Client: What is the target, and where does the binder sit on it?

Consultant: It is an Lrp/AsnC family transcriptional regulator from a Candidatus Bathyarchaeota archaeon. The site is mainly a helix and a neighbouring strand, with a mix of hydrophobic and charged side chains. All structures and binding outcomes here are computed, not measured.

Client: The target sequence is: MFSMRIQETEKLNGDSSKNIILGINLLTAFVFIRVEMDAVSRVASQIMKIEGVEEAYEVTGDIDVIAKISARNMDDLTKIIFRIREIEGVQGTDTRIVLVSHLR

The starting binder, a nanobody, is: EVQLVESGGGLVQPGGSLRLSCTTSTSISSLLDVGWYRQAPGKQRELVASIFSDGSTNYADSMKGRFTISRDNARNTVFLEMNNLTTEDTAVYYCNAARWGPDLFFRDYWGQGTQVTVSS

Modelled complex:
Amino acid sequence: MFSMRIQETEKLNGDSSKNIILGINLLTAFVFIRVEMDAVSRVASQIMKIEGVEEAYEVTGDIDVIAKISARNMDDLTKIIFRIREIEGVQGTDTRIVLVSHLR
Amino acid sequence: EVQLVESGGGLVQPGGSLRLSCTTSTSISSLLDVGWYRQAPGKQRELVASIFSDGSTNYADSMKGRFTISRDNARNTVFLEMNNLTTEDTAVYYCNAARWGPDLFFRDYWGQGTQVTVSS
Repeated sequence: MFSMRIQETEKLNGDSSKNIILGINLLTAFVFIRVEMDAVSRVASQIMKIEGVEEAYEVTGDIDVIAKISARNMDDLTKIIFRIREIEGVQGTDTRIVLVSHLR
Repeated sequence: EVQLVESGGGLVQPGGSLRLSCTTSTSISSLLDVGWYRQAPGKQRELVASIFSDGSTNYADSMKGRFTISRDNARNTVFLEMNNLTTEDTAVYYCNAARWGPDLFFRDYWGQGTQVTVSS
């Protein structure tokens, strides 16, 4: 069951190795989080307490918080997303895995 | 695209029981989890229970002992058995599922919700 998805995920992890910072093989993703009114700052603060969350930003527009997260593999990345999704007041998440980074 | 259809909600007296069902349009084994959230009037949406692909479960602390989540993989259905209901359990109950899509998006899917009303 989970193994078929893991196999596909591990192929894509190999392709994403170009985003690896020197000395560390990490997957990076951005989570776009919708939050109920009056909960945005509390939720952002709770997100920052989750291991693997590097940064969280309260933003304008239809999305309330953007979080940058990292993990060693897709399973650990997924666990971070689950912990975010389960925070009271989170109404939805969309996550984009970084395939290639263009950094200064 | 994953569609989720809830059923089993309704009006029940305090102390009563209900079983909610969530049927998925795809195999449950292709999903990372299937779970139940609820939202009472004036409150934020909160987790009730989830069942993960490996069969493990997660319950909100206030639900433990009264609610049981289970699944039937052959029928693509997840159940929430709710016992000893009180008026505080009155809410719309939503089925939720997540997966990594073929385009590497992590996506949440939500049902339309089913109303549970506990009143005498």

How do they meet?

Consultant: Numbering runs sequentially along each chain, not by an antibody scheme. The binder's CDR3 loop sets Trp100 and Phe106 against a hydrophobic patch around target Ile81, while CDR1 and CDR2 gather around target Phe82.

Client: What does Asp108→Ala do in CDR3?

Consultant: It is predicted to impair binding. Asp108 forms a salt bridge with target Arg85 and hydrogen bonds with target Thr93, which a methyl side chain cannot replace. That loss is the likely cause, though the mutant cannot be placed reliably on the target.

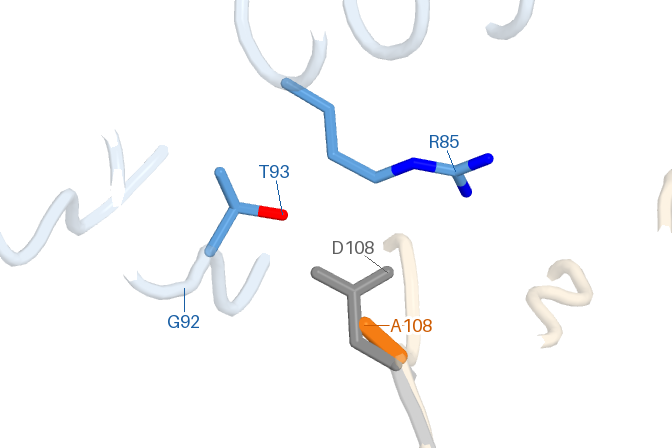
Asp108→Ala near target Arg85 and Thr93, overlaid on the earlier pose, with the old side chain gray, the new one orange and target residues blue. Here and below, any dashes link polar atoms that lie close in one sampled model; only those that persist from model to model count as bonds in the text.

Client: And Asn58→Asp + Pro102→Ser, in CDR2 and CDR3?

Consultant: This mutant ranks lower than the start, and its placement is uncertain. Asn58 hydrogen bonds to target Glu86, so aspartate could bring two negative charges together. Pro102 makes no lasting contact, but replacing it might loosen the loop.

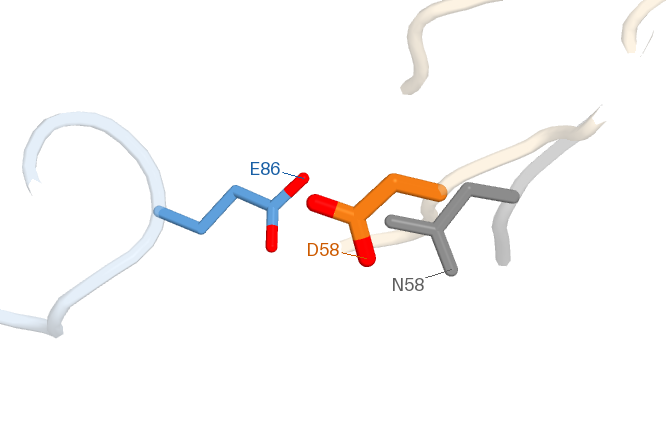
Asn58→Asp beside target Glu86.

Client: How about Ser53→Tyr + Phe105→Thr, in the same loops?

Consultant: The pair is predicted to be neutral and is not kept. Ser53 has no stable contact, and tyrosine only grazes target Asp75. Threonine rests against target Arg96 as Phe105 does, suggesting that this contact needs no aromatic ring.

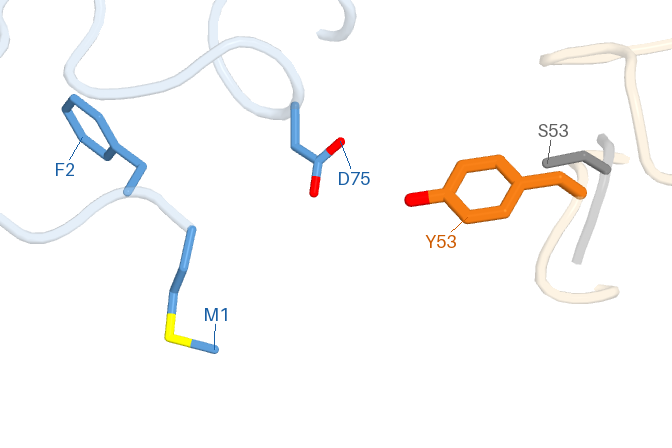
Ser53→Tyr with target Met1, Phe2 and Asp75.

Client: What about Ser29→Ile + Phe52→Trp, in CDR1 and CDR2?

Consultant: That is expected to be a weaker binder than the start. Ser29 has no regular partner, while Phe52 lies against target Phe82. The larger indole may fit poorly there, but the model is too uncertain to show it, and Ile29 could also contribute.

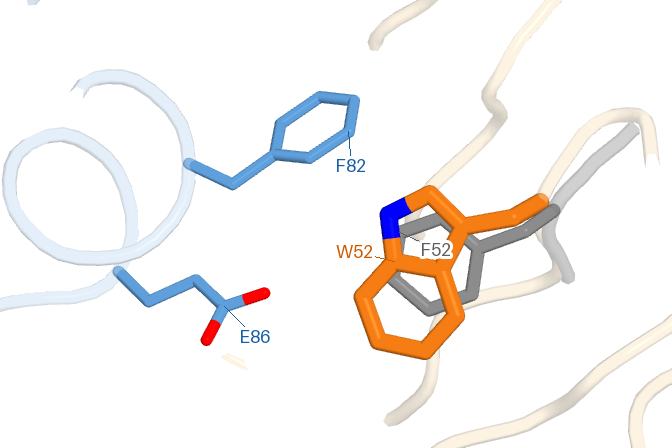
Phe52→Trp overlaid on the earlier pose, with target Phe82 and Glu86.

Client: And Ser30→Arg + Leu104→Gly, in CDR1 and CDR3?

Consultant: Together they are predicted to be deleterious, with no dependable binding arrangement. Ser30 does not engage the target steadily, but Leu104 touches target Ile97. Glycine removes that hydrophobic side chain and may make the loop more flexible.

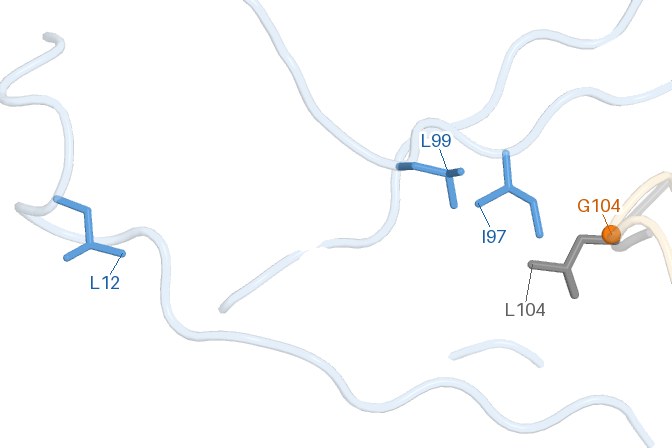
Leu104→Gly with target Leu12, Ile97 and Leu99.

Client: What does Ala98→Glu do at the base of CDR3?

Consultant: It is expected to reduce affinity. Ala98 just brushes target Phe82 and Arg85. Glutamate might seem a good partner for the arginine, yet no clear pose emerges. There may be too little room, or too high a cost for burying a charge.

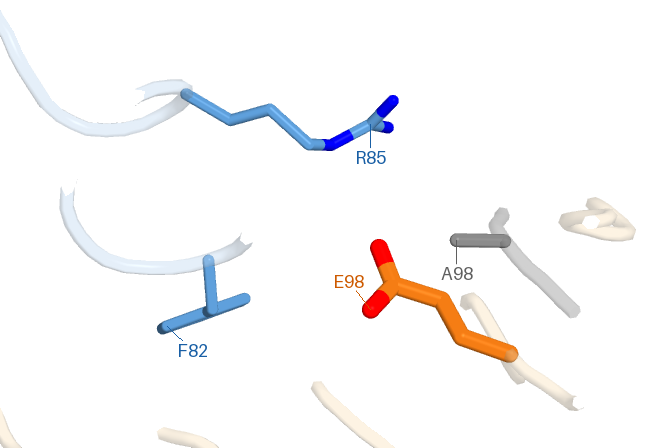
Ala98→Glu near target Phe82 and Arg85.

Client: How does Ser53→Gln + Leu104→Gly fare?

Consultant: It ranks lower than the start, and where it sits is unclear. Ser53 has no consistent contact to lose, while glycine again removes the leucine that meets target Ile97. Two setbacks sharing Leu104→Gly point toward that mutation, although neither isolates it.

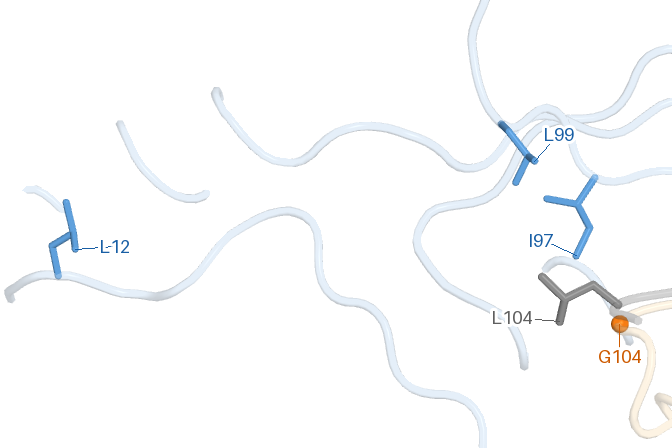
Leu104→Gly near target Leu12, Ile97 and Leu99.

Client: And Ala98→Trp?

Consultant: It is predicted to impair binding, with its contacts unresolved. Since both a charged and an aromatic replacement fare worse than alanine, the space beside target Phe82 and Arg85 probably suits a small residue.

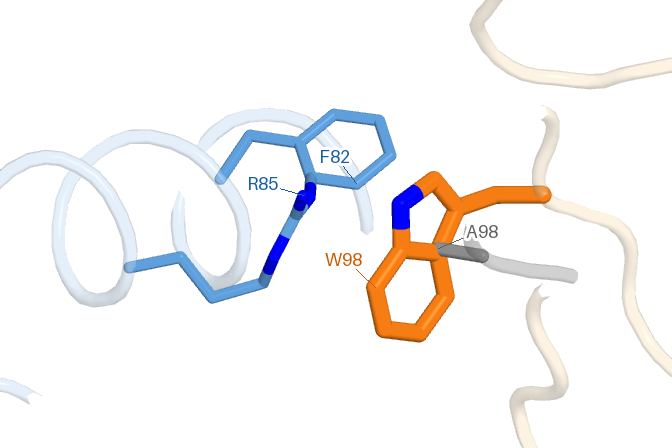
Ala98→Trp beside target Phe82 and Arg85.

Client: What happens with Ser30→Gly + Phe106→Lys?

Consultant: This mutant is expected to bind more weakly than the start. Ser30 holds no steady contact, whereas Phe106 nestles against target Ile81 and Phe82. Lysine would put a charge on that hydrophobic surface in place of a ring. That seems the likelier cause, but the new arrangement is uncertain, and glycine might also unsettle CDR1.

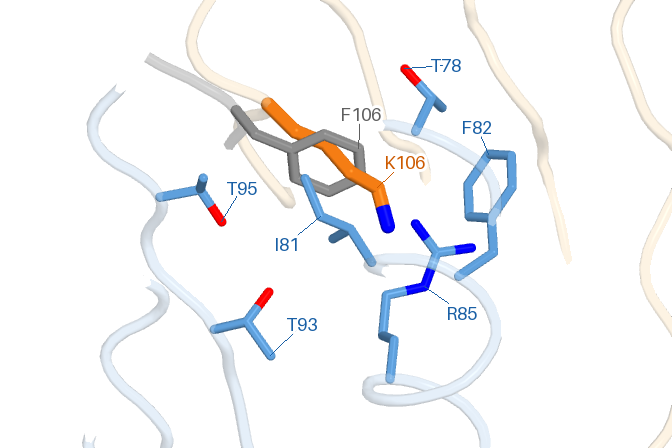
Phe106→Lys overlaid on the earlier pose, with target Thr78, Ile81, Phe82 and Arg85.

Client: How about Leu32→Asn + Phe105→Leu, in CDR1 and CDR3?

Consultant: The pair is predicted to improve binding, and this mutant becomes the best design so far. Leu32 lies against target Phe82, while asparagine meets target Thr78 and hydrogen bonds to target Asp75. Leu105 keeps the contact with target Arg96.

The binder also shifts, bringing CDR2 against more of the helix. Phe52 now touches target Lys79, Asp54 forms a salt bridge with that lysine, and Ser53 hydrogen bonds to target Asp75. Some packing is lost, between Gln44 and target Gly89 and between Asp108 and target Arg85. The new polar contacts plausibly outweigh this, though neither mutation can take the credit alone.

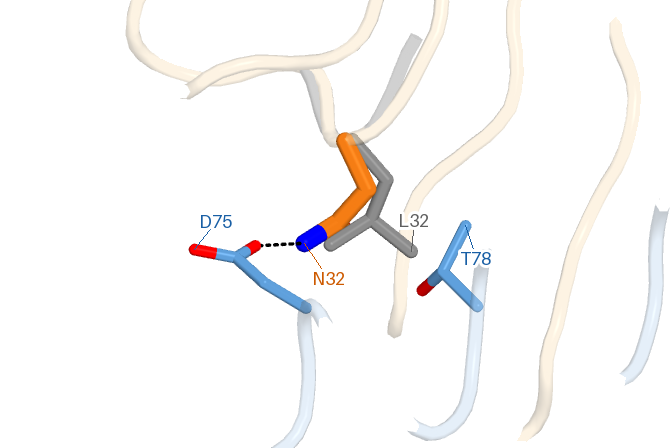
Leu32→Asn with target Asp75 and Thr78, the old binder overlaid on the new pose.

Client: From that design, what does Asn32→Leu + Asn58→Lys do?

Consultant: It ranks far lower, and no trustworthy pose remains. Leucine cannot make Asn32's hydrogen bond to target Asp75. Lysine might in principle pair with target Glu86, the partner of Asn58, but could be too long for the spot. Either mutation may be responsible, and both asparagines stay.

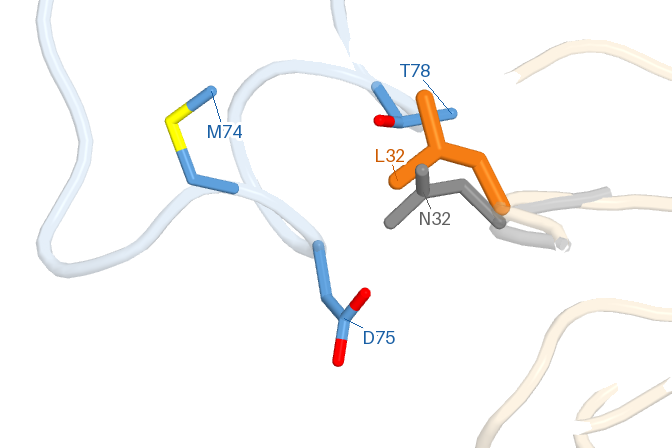
Asn32→Leu overlaid on the earlier pose, with target Met74, Asp75 and Thr78.

Client: And Arg99→Ala in CDR3?

Consultant: It is expected to enhance affinity and is carried forward. Neither arginine nor alanine makes a lasting contact with the target here, so the contacts do not explain the gain. An effect on the loop's shape or charge is possible.

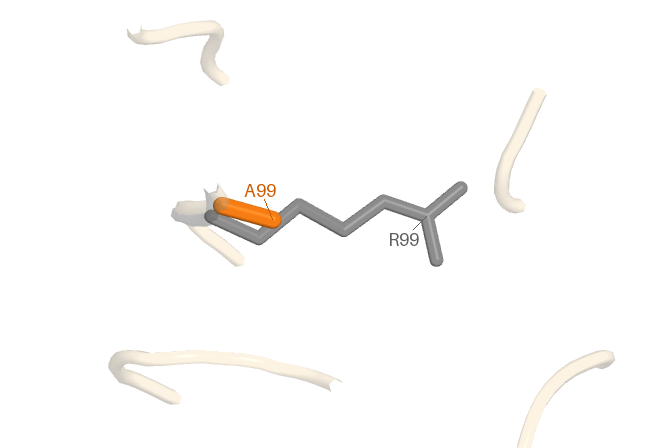
Arg99→Ala, with no target residue near enough to be drawn.

Client: What about Asp54→Ala + Leu104→Phe?

Consultant: That is expected to be a far weaker binder than the best design so far. Alanine removes the salt bridge to target Lys79, and phenylalanine puts a larger, rigid ring where leucine meets target Ile97. Lost attraction and crowding are both plausible, but the mutant's placement is too doubtful to tell them apart.

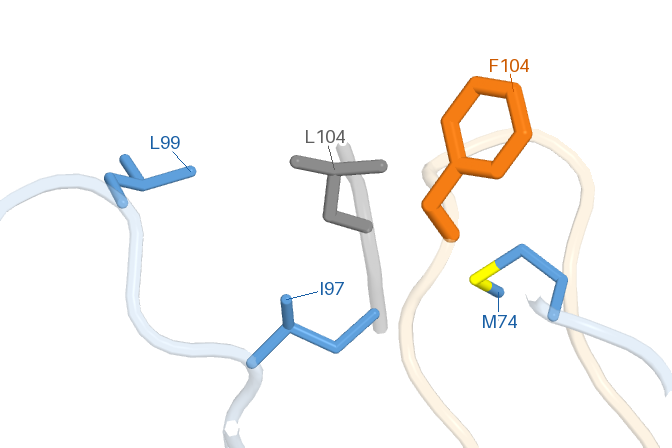
Leu104→Phe with target Met74, Ile97 and Leu99.

Client: How does Ile28→Leu + Phe52→Glu fare, in CDR1 and CDR2?

Consultant: The combination is predicted to be beneficial, and both mutations are kept. Position 28 has no regular target partner before or after. Phe52 rests against target Thr78, Lys79 and Phe82. Glutamate still touches target Phe82 and forms salt bridges with target Lys79 and Arg83, though it lies close to the like charge of target Glu86.

Elsewhere, Asn58 gains packing against that glutamate, Asn32 and Ser53 lose their hydrogen bonds to target Asp75, and Ser56 loses one to target Lys79. The salt bridges may more than repay these costs, which suggests that those hydrogen bonds are dispensable.

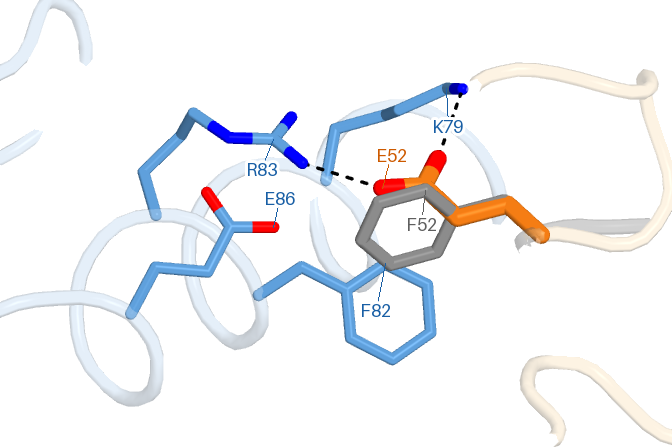
Phe52→Glu with target Lys79, Phe82, Arg83 and Glu86, the old binder overlaid on the new pose.

Client: And Asn32→Leu + Asp108→Pro?

Consultant: They are predicted to impair binding severely and are not kept. Leucine retains the contacts of Asn32 with target Thr78 and Phe82 and adds target Ile81, but proline gives up the salt bridge to target Arg85 and finds no stable partner.

The binder moves. Asp33 leaves target Phe82 and pairs with target Arg85, Asp54 meets target Phe82, and Ser30 hydrogen bonds to target Asp75. Meanwhile, Glu52 loses its salt bridge to target Lys79, and Leu47 parts from target Glu86. Since Asp108→Ala alone also ranks lower, losing the aspartate probably contributes.

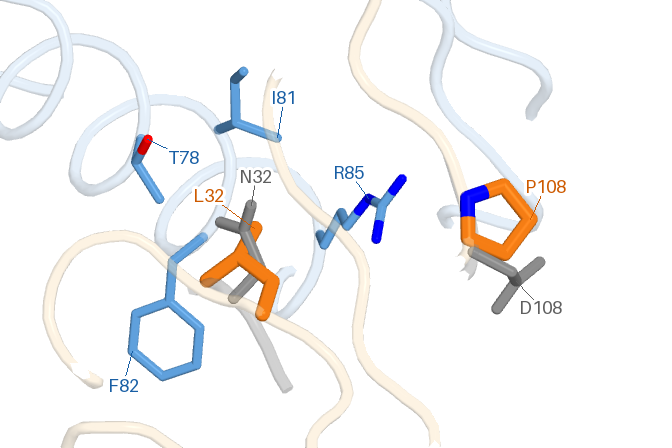
Asn32→Leu + Asp108→Pro with target Thr78, Ile81, Phe82 and Arg85, the old binder overlaid on the new pose.

Client: What does Asp33→Ser + Glu52→Tyr do, in CDR1 and CDR2?

Consultant: It ranks higher than the best design so far and takes its place. Serine touches target Phe82 as Asp33 does. Tyrosine also lies against that ring and hydrogen bonds to target Glu86, while the salt bridges of Glu52 disappear, along with the one between Asp54 and target Lys79. Removing two charges beside a hydrophobic ring, and trading a repulsion for a hydrogen bond, may be worth more than those bridges. The share of each mutation is unknown.

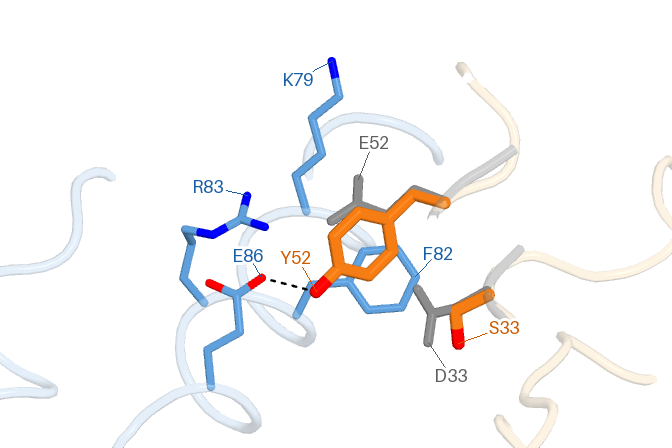
Asp33→Ser + Glu52→Tyr with target Lys79, Phe82, Arg83 and Glu86.

Client: Which design is best overall?

Consultant: That last mutant. It ranks far higher than the start, and its interface is predicted with confidence. It carries Ile28→Leu + Leu32→Asn + Asp33→Ser + Phe52→Tyr + Arg99→Ala + Phe105→Leu.

Its sequence is: EVQLVESGGGLVQPGGSLRLSCTTSTSLSSLNSVGWYRQAPGKQRELVASIYSDGSTNYADSMKGRFTISRDNARNTVFLEMNNLTTEDTAVYYCNAAAWGPDLLFRDYWGQGTQVTVSS

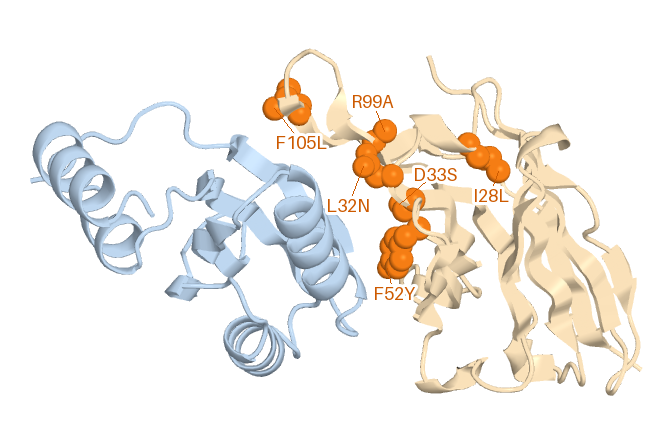
The whole final complex, with the target pale blue, the binder pale orange and side chains that differ from the start as orange spheres.

Client: So what does this target want from a binder?

Consultant: The predictions favor a hydrophobic centre with polar partners around it. In CDR3, Trp100, which is never varied, covers target Met74, Ile81 and Ile97 and hydrogen bonds to target Thr78. The ring of Phe106 lies along the helix, acidic Asp108 pairs with target Arg85, and leucine at 105 is enough to meet target Arg96.

Along target Thr78, Phe82 and Glu86, they favor uncharged polar residues: asparagine at 32 and 58, serine at 33, and tyrosine at 52, which offers both a ring and a hydroxyl. Framework Gln44 and Leu47 add contacts at the edge.

They argue against replacing Asp108 or enlarging Ala98. With less certainty, because the mutations come in pairs, they also disfavor a charge at 58, lysine at 106, tryptophan at 52, leucine at 32, and glycine or phenylalanine at 104.